# Substitutions in a minibinder against thioredoxin

The target is thioredoxin from Lactobacillales.

Target sequence: MEQFNQDISVLTSVSIQRALDAIQQHENAIFFIGRATCPYCRLFASKLARVVKEIQATVYFVNSQDITQTDLADFRSTYNIPTVPGFVRIINGKVDVRCDSSMTEQDIKSFIQA

Starting binder sequence: SETRLIILAILQELDAIVGMARRGRDIETLAGAMERVSGETEAELEEASPADRRELQAELEAIRQEFRDVARRQ

Modelled complex:
């Protein structure tokens, strides 16, 4: 069983449209954009899964390996997300992004709870 | 094949980096991203069929050239 699939199972899988909707509606939401074929994403996902279980957060997952998501490239270009893992926080229409697989579990927790 | 689909997805990531360069984002940061993601593409290309490798290596180089052209204009 692939560990990445196990780790993302605690997240809610969505298309990137969910993030666009959250921005438009001024929802507070957290997204992880990533793919199993990226070693940095695998490292990040293991830490994220532990934090999500600990604090029982809702975090959305967008699979960047899904080539049918034609909006994803434009989203990444618009919000300056050059690599995965992409960690996206939307608060009251404001978008904050981290592309940093070295975030600790405490960094991840603080980002979610900000 | 599965490998081909993985490579196509990673090529889309490279296209997004070119798009960011066209928008005037920081070229030095984007060059680093281009090199990292190109390396991931090349690793997958080693697993591809000879026909897919030839085709998709050419696509990778075309995207890299487009990035260099955009970066030169900045």
């Amino acid at each position: 069983m692939e560990q990445f699939n196990q780790d993302i199972s605690v997240l809610t899988s969505v298309s990137i449209q969910r993030a666009l909707d959250a921005i438009q509606q001024h929802e507070n939401a957290i997204f992880f954009i990533g793919r199993a074929t990226c070693p940095y994403c695998r490292l990040f996902a293991s830490k994220l899964a532990r934090v999500v279980k600990e604090i029982q957060a809702t975090v959305y997952f967008v699979n960047s390996q899904d080539i049918t998501q034609t909006d994803l490239a434009d989203f990444r270009s618009t919000y300056n997300i050059p690599t995965v893992p992409g960690f996206v926080r939307i608060i009251n229409g404001k978008v904050d992004v981290r592309c940093d697989s070295s975030m600790t579990e405490q960094d991840i927790k603080s980002f979610i709870q900000a | 094949s599965e490998t081909r689909l993985i490579i196509l997805a990673i090529l889309q990531e490279l296209d997004a980096i070119v798009g960011m360069a066209r928008r005037g984002r920081d070229i030095e940061t984007l060059a680093g991203a281009m090199e990292r993601v190109s390396g991931e593409t090349e690793a997958e290309l080693e697993e591809a069929s000879p026909a897919d490798r030839r085709e998709l290596q050419a696509e990778l180089e075309a995207i890299r050239q487009e990035f260099r052209d955009v970066a030169r204009r900045q």

All structures and effects described here come from a structural model and, however plausible, remain unverified predictions.

## 1. R23K+R36Q

The R23K+R36Q mutant looks, in the prediction, like neither a better nor a worse binder than the starting design. In binder helix 1, K23 only grazes target S77 and T78, which R23 rested against. In helix 2, Q36 still meets target Y40 but loses the arginine's contact with T83 and its hydrogen bond to the V84 backbone. Both arginines seem replaceable, and the starting design remains the current lead.

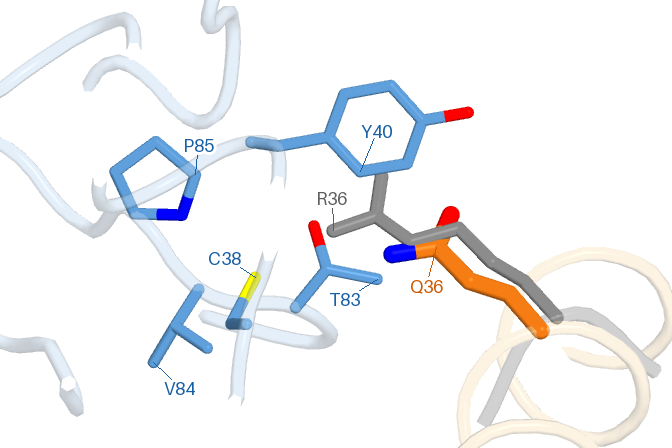
R36Q near target Y40, T83 and V84, with the old side chain gray, the new one orange and target residues blue. In every panel, a dashed line is a polar contact in that particular model; the text goes by what most predictions agree on, which may be fewer bonds.

## 2. E13A+R23M

With E13A+R23M in place, the target is predicted to be engaged far worse than by the current lead. The model finds no reliable binding position. Binder E13, in helix 1, forms salt bridges with target R35 and R76 and a hydrogen bond to S64, all impossible for alanine. Methionine also removes the charge beside target S77 and T78, so the effects cannot be separated.

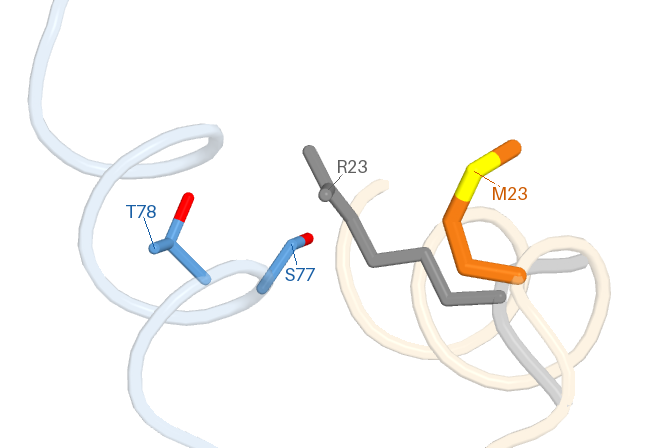
R23M near target S77 and T78, with the mutant laid onto the earlier design's pose.

## 3. R36Y

Should R36Y be made, recognition of the target is expected to stay about the same. The tyrosine lies against target Y40 and gives up the contacts with T83 and V84, while binder L5 gains a backbone hydrogen bond to target Q65. Position 36 apparently needs no positive charge. The current lead stands.

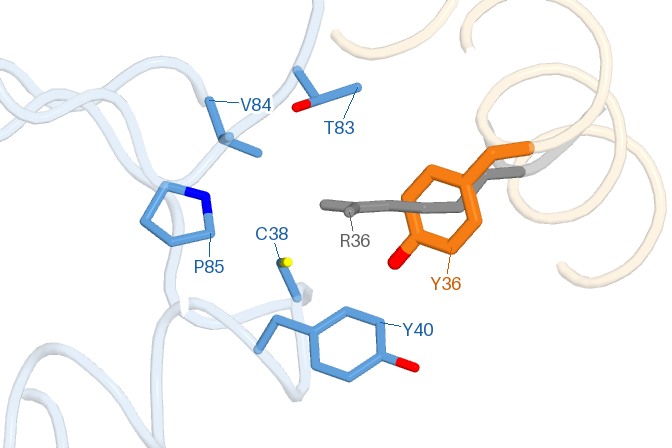
R36Y near target Y40, T83 and V84.

## 4. A9P+E13D

According to the prediction, the A9P+E13D mutant binds far worse than the current lead. Its placement on the target is uncertain. Proline may distort helix 1 where binder A9 meets target Q65. Aspartate keeps the charge of E13 but may be too short to reach both target R35 and R76. Either could be responsible.

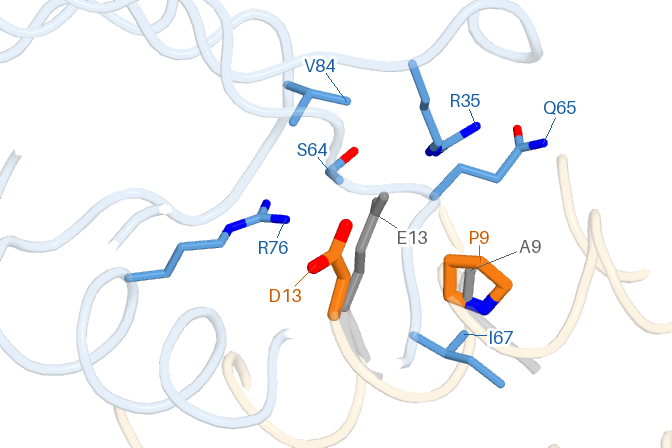
E13D and A9P near target R35, S64, Q65 and R76, with the mutant laid onto the earlier design's pose.

## 5. R36Y+E44W

The R36Y+E44W mutant looks like a better binder than the current lead in the model. Binder Y36 again meets target Y40, and the L5 hydrogen bond returns. Further along helix 2, the broad W44 ring leans on target T37, which glutamate hardly reached. Since R36Y alone was neutral, the tryptophan appears to help in this background, though the T37 contact need not be the reason. This mutant becomes the current lead.

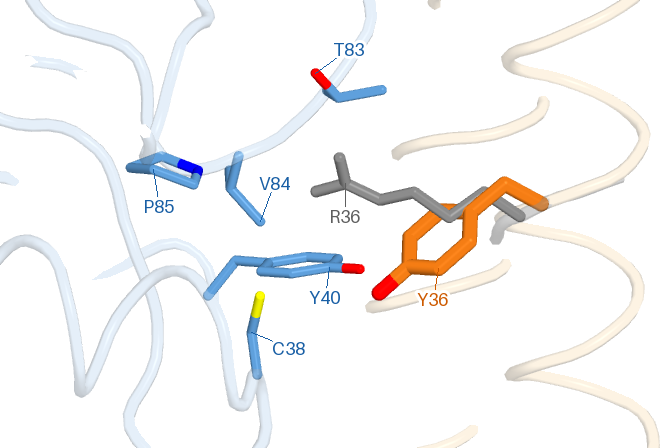
R36Y beside target C38, Y40, T83 and V84.

## 6. I10L

With I10L in place, the target is predicted to be engaged better than by the current lead. Yet the leucine only brushes target R35, which isoleucine lay against. Binder L5 now touches target I67 and E13 regains its hydrogen bond to S64, while binder I17 and W44 loosen from target P82 and T37. Leucine suits helices better than β-branched isoleucine and may reseat helix 1. I10L is carried forward.

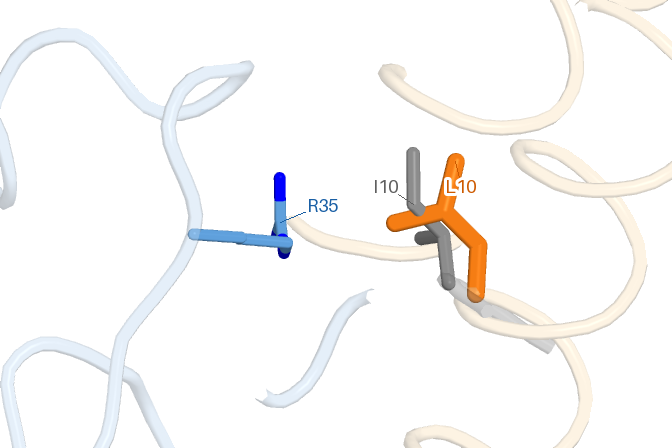
I10L near target R35.

## 7. I6R+A16V

Should I6R+A16V be made, recognition of the target is expected to deteriorate sharply. No dependable complex emerges. In helix 1, arginine replaces a hydrophobic side chain lying against target T37 and Q65. Valine adds branching where binder A16 sits close to target A73 and makes a backbone hydrogen bond to S77. Either change could disrupt the fit.

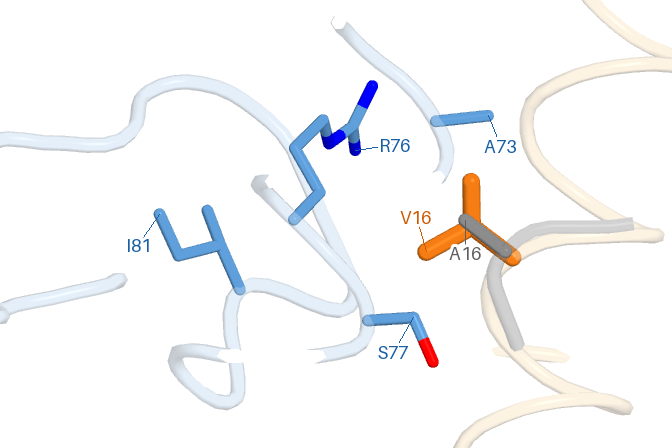
A16V near target A73, R76, S77 and I81.

## 8. L8F+W44M

According to the prediction, the L8F+W44M mutant binds far worse than the current lead. In helix 1, binder L8 nestles against target I67, whereas the flat phenylalanine ring scarcely reaches it. M44 has no lasting target contact, but W44 was itself only skimming T37. These modest changes do not explain so large a drop.

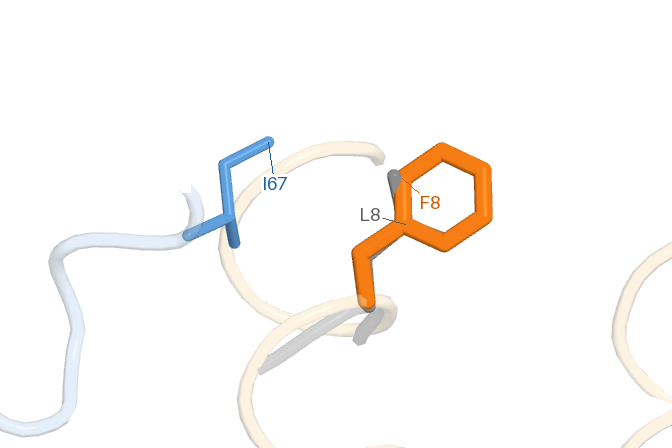
L8F near target I67.

## 9. A9M

The A9M mutant looks like a far worse binder than the current lead, and the model cannot place it with confidence. Binder A9 presents just a methyl group to the target loop at Q65. Methionine probably does not fit there, which suggests that helix 1 must approach this loop closely.

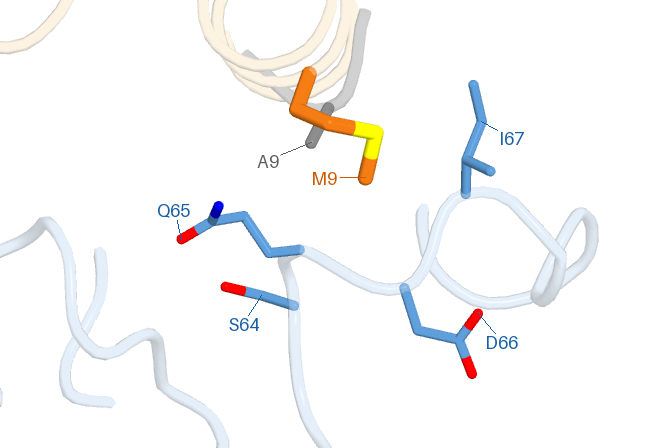
A9M beside target S64, Q65, D66 and I67.

## 10. L11F+R64V

With L11F+R64V in place, the target is predicted to be engaged better than by the current lead. Neither binder position, in helices 1 and 3 respectively, holds a target contact before or after. Binder A33 gains contact with target P82, and L5 loses I67. The more hydrophobic pair may adjust the helical bundle, but the contacts do not establish a cause. Both substitutions are carried forward.

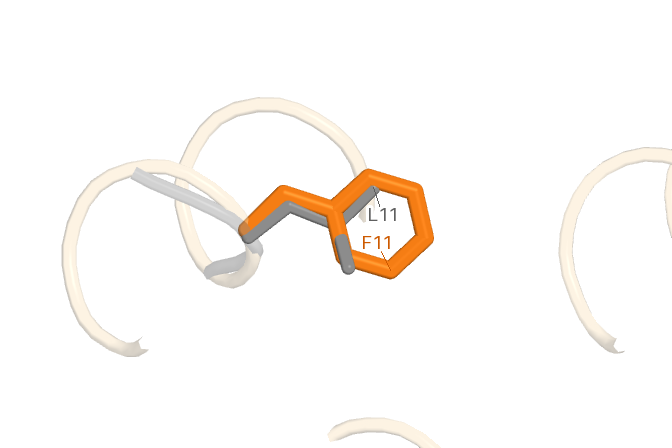
L11F, with no target residue close enough to be drawn.

## 11. M20L+W44N

Should M20L+W44N be made, recognition of the target is expected to deteriorate greatly. Binder M20, in helix 1, lies across target S77, N80, I81 and P82. The shorter, branched leucine misses I81, and N44 drops the contact with target T37. Binder I6, E13 and R23 also lose interactions with target Q65, S64 and T78, respectively. The pair seems to loosen helix 1 along its length.

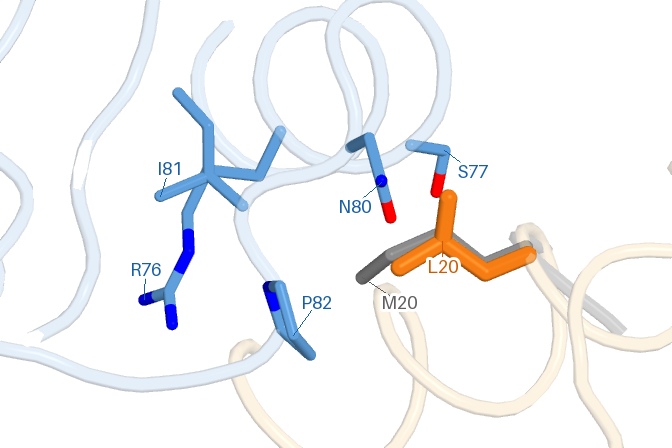
M20L near target S77, N80, I81 and P82.

## 12. Y36M+E40Q

According to the prediction, the Y36M+E40Q mutant binds worse than the current lead. Binder M36 leaves target Y40 and only skims T83. Also in helix 2, neutral Q40 makes a hydrogen bond to target R35 where E40 made a salt bridge. Binder E13 gains packing against R35, apparently too little to compensate. Neither substitution is tested alone.

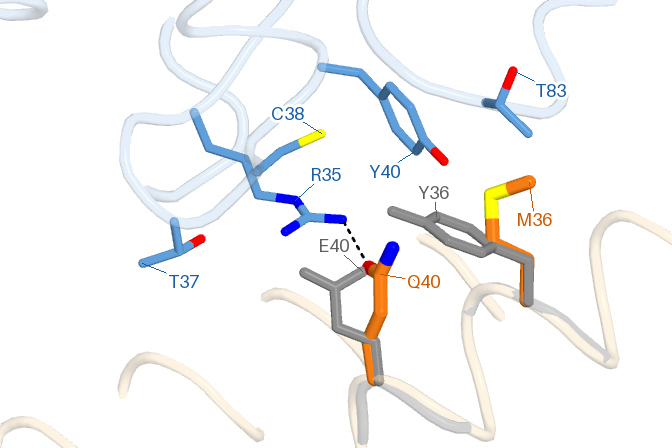
Y36M and E40Q near target R35, Y40 and T83.

## 13. A9V+M20Q

The A9V+M20Q mutant looks like a far worse binder than the current lead, with no trustworthy predicted arrangement. Valine may crowd target Q65, as inferred for methionine at binder position 9. Glutamine puts a polar amide where binder M20 covered the nonpolar target residues I81 and P82. Both could contribute.

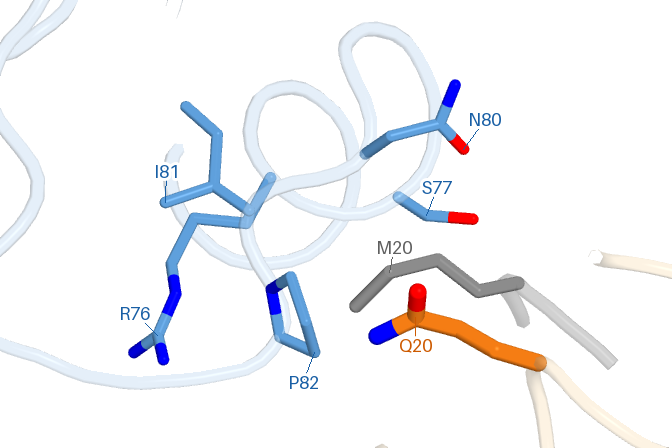
M20Q near target S77, N80, I81 and P82.

## 14. A33R

With A33R in place, the target is predicted to be engaged far worse than by the current lead. The model does not settle on a binding position. Binder A33, in helix 2, rests against target P82. Arginine probably lacks room there, and would also bring positive charge toward target R76.

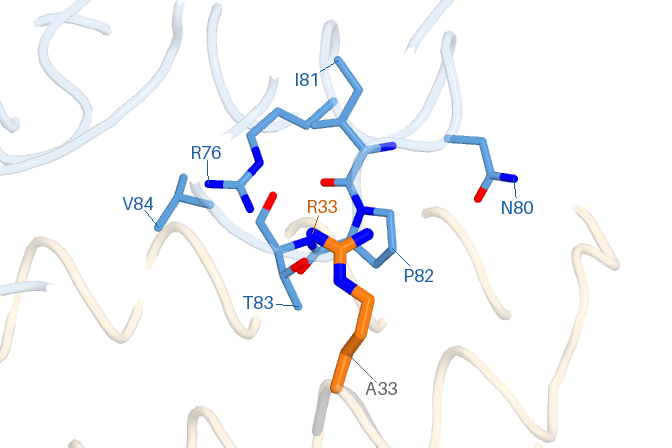
A33R near target R76, P82 and T83, with the mutant laid onto the earlier design's pose.

## 15. A16W+Y36M

Should A16W+Y36M be made, recognition of the target is expected to deteriorate severely. The docking becomes unreliable. Tryptophan may not fit where binder A16 meets target A73 and S77, and methionine removes the ring facing target Y40. The earlier Y36M mutant still docked, which casts suspicion on A16W without isolating it.

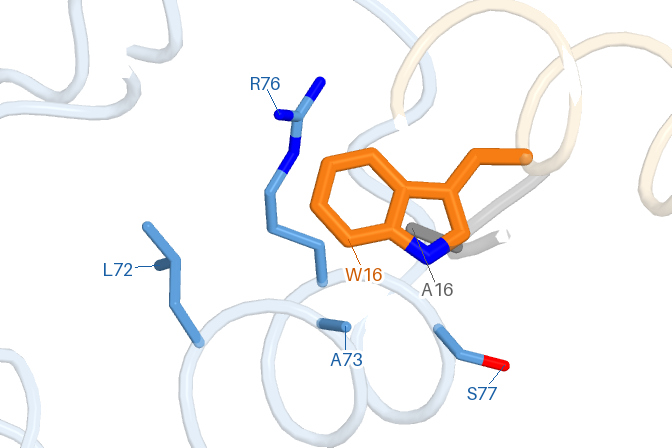
A16W near target L72, A73, R76 and S77.

## 16. E35R+E61Q

According to the prediction, the E35R+E61Q mutant binds about as well as the current lead. These binder positions, in helices 2 and 3, make no sustained target contact with either side chain, which probably explains why the charge changes are tolerated. Neither is kept.

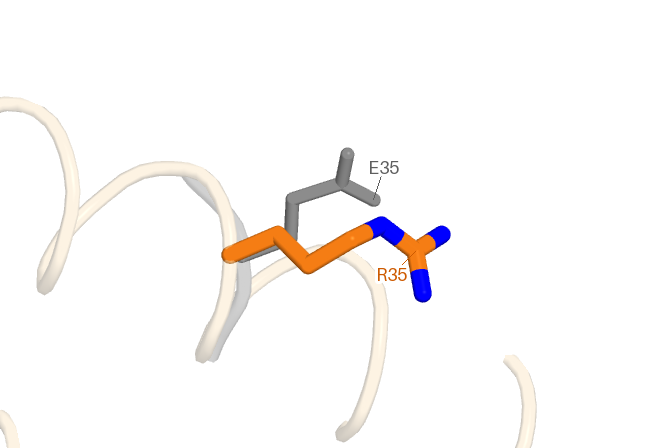
Binder E35R, with no target residue close enough to be drawn.

## 17. W44E

The W44E mutant looks like neither a better nor a worse binder than the current lead in the model. Restoring glutamate removes the contact with target T37 at no evident cost, so whatever tryptophan contributed earlier seems dispensable in this background. The current lead retains W44.

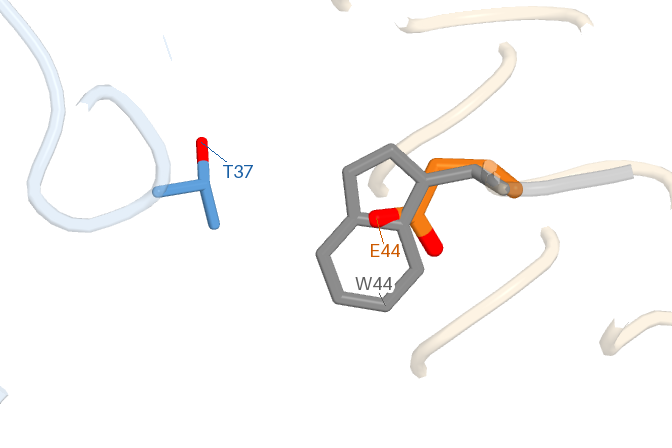
W44E near target T37.

## 18. L8I+E13K

With L8I+E13K in place, the target is predicted to be engaged far worse than by the current lead. The model gives no convincing complex. Lysine puts a positive charge between target R35 and R76, likely turning attraction into repulsion. Isoleucine also reshapes the contact with target I67, so the charge reversal is not isolated.

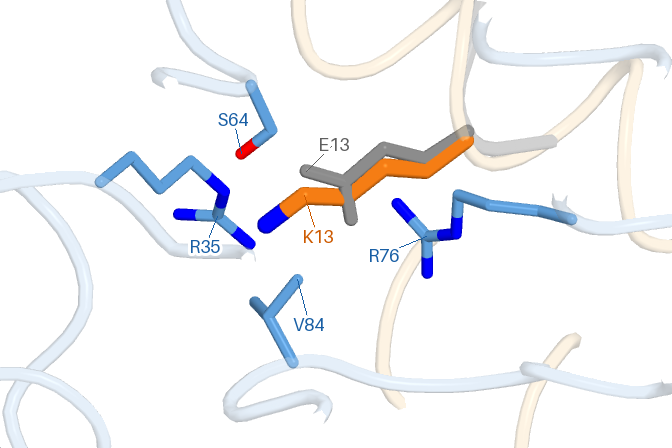
E13K near target R35, S64 and R76, with the mutant laid onto the earlier design's pose.

## What the predictions favor

The best design is mutant 10, carrying I10L+L11F+R36Y+E44W+R64V. It has a confidently modelled interface and is predicted to bind far better than the starting design.

Final sequence: SETRLIILALFQELDAIVGMARRGRDIETLAGAMEYVSGETEAWLEEASPADRRELQAELEAIVQEFRDVARRQ

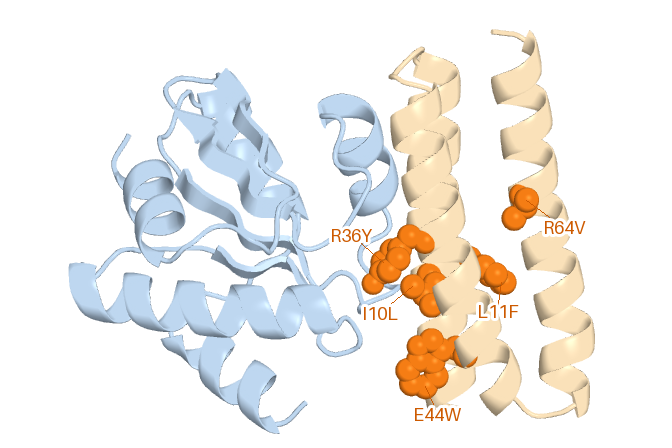
The final complex, with the target pale blue, the binder pale orange and side chains that differ from the start as orange spheres.

The predictions favor glutamate at binder position 13, bridging target R35 and R76, and at position 40, also pairing with R35. They favor alanine at 9, 16 and 33, close to target Q65, A73 and P82. Nonpolar side chains complete the fit: I6 against target T37 and Q65, L8 against I67, and flexible M20 across S77 and the N80–P82 loop. Leucine is preferred to isoleucine at 10, and F11 with V64 helps from outside the interface. Positions 23, 36 and 44 allow some variation.

Avoid enlarging the three alanines, shortening E13, removing or reversing the acidic charges, or replacing M20 with a branched or polar residue. Of these warnings, only those for positions 9 and 33 rest on single substitutions, and the others are inferred from pairs.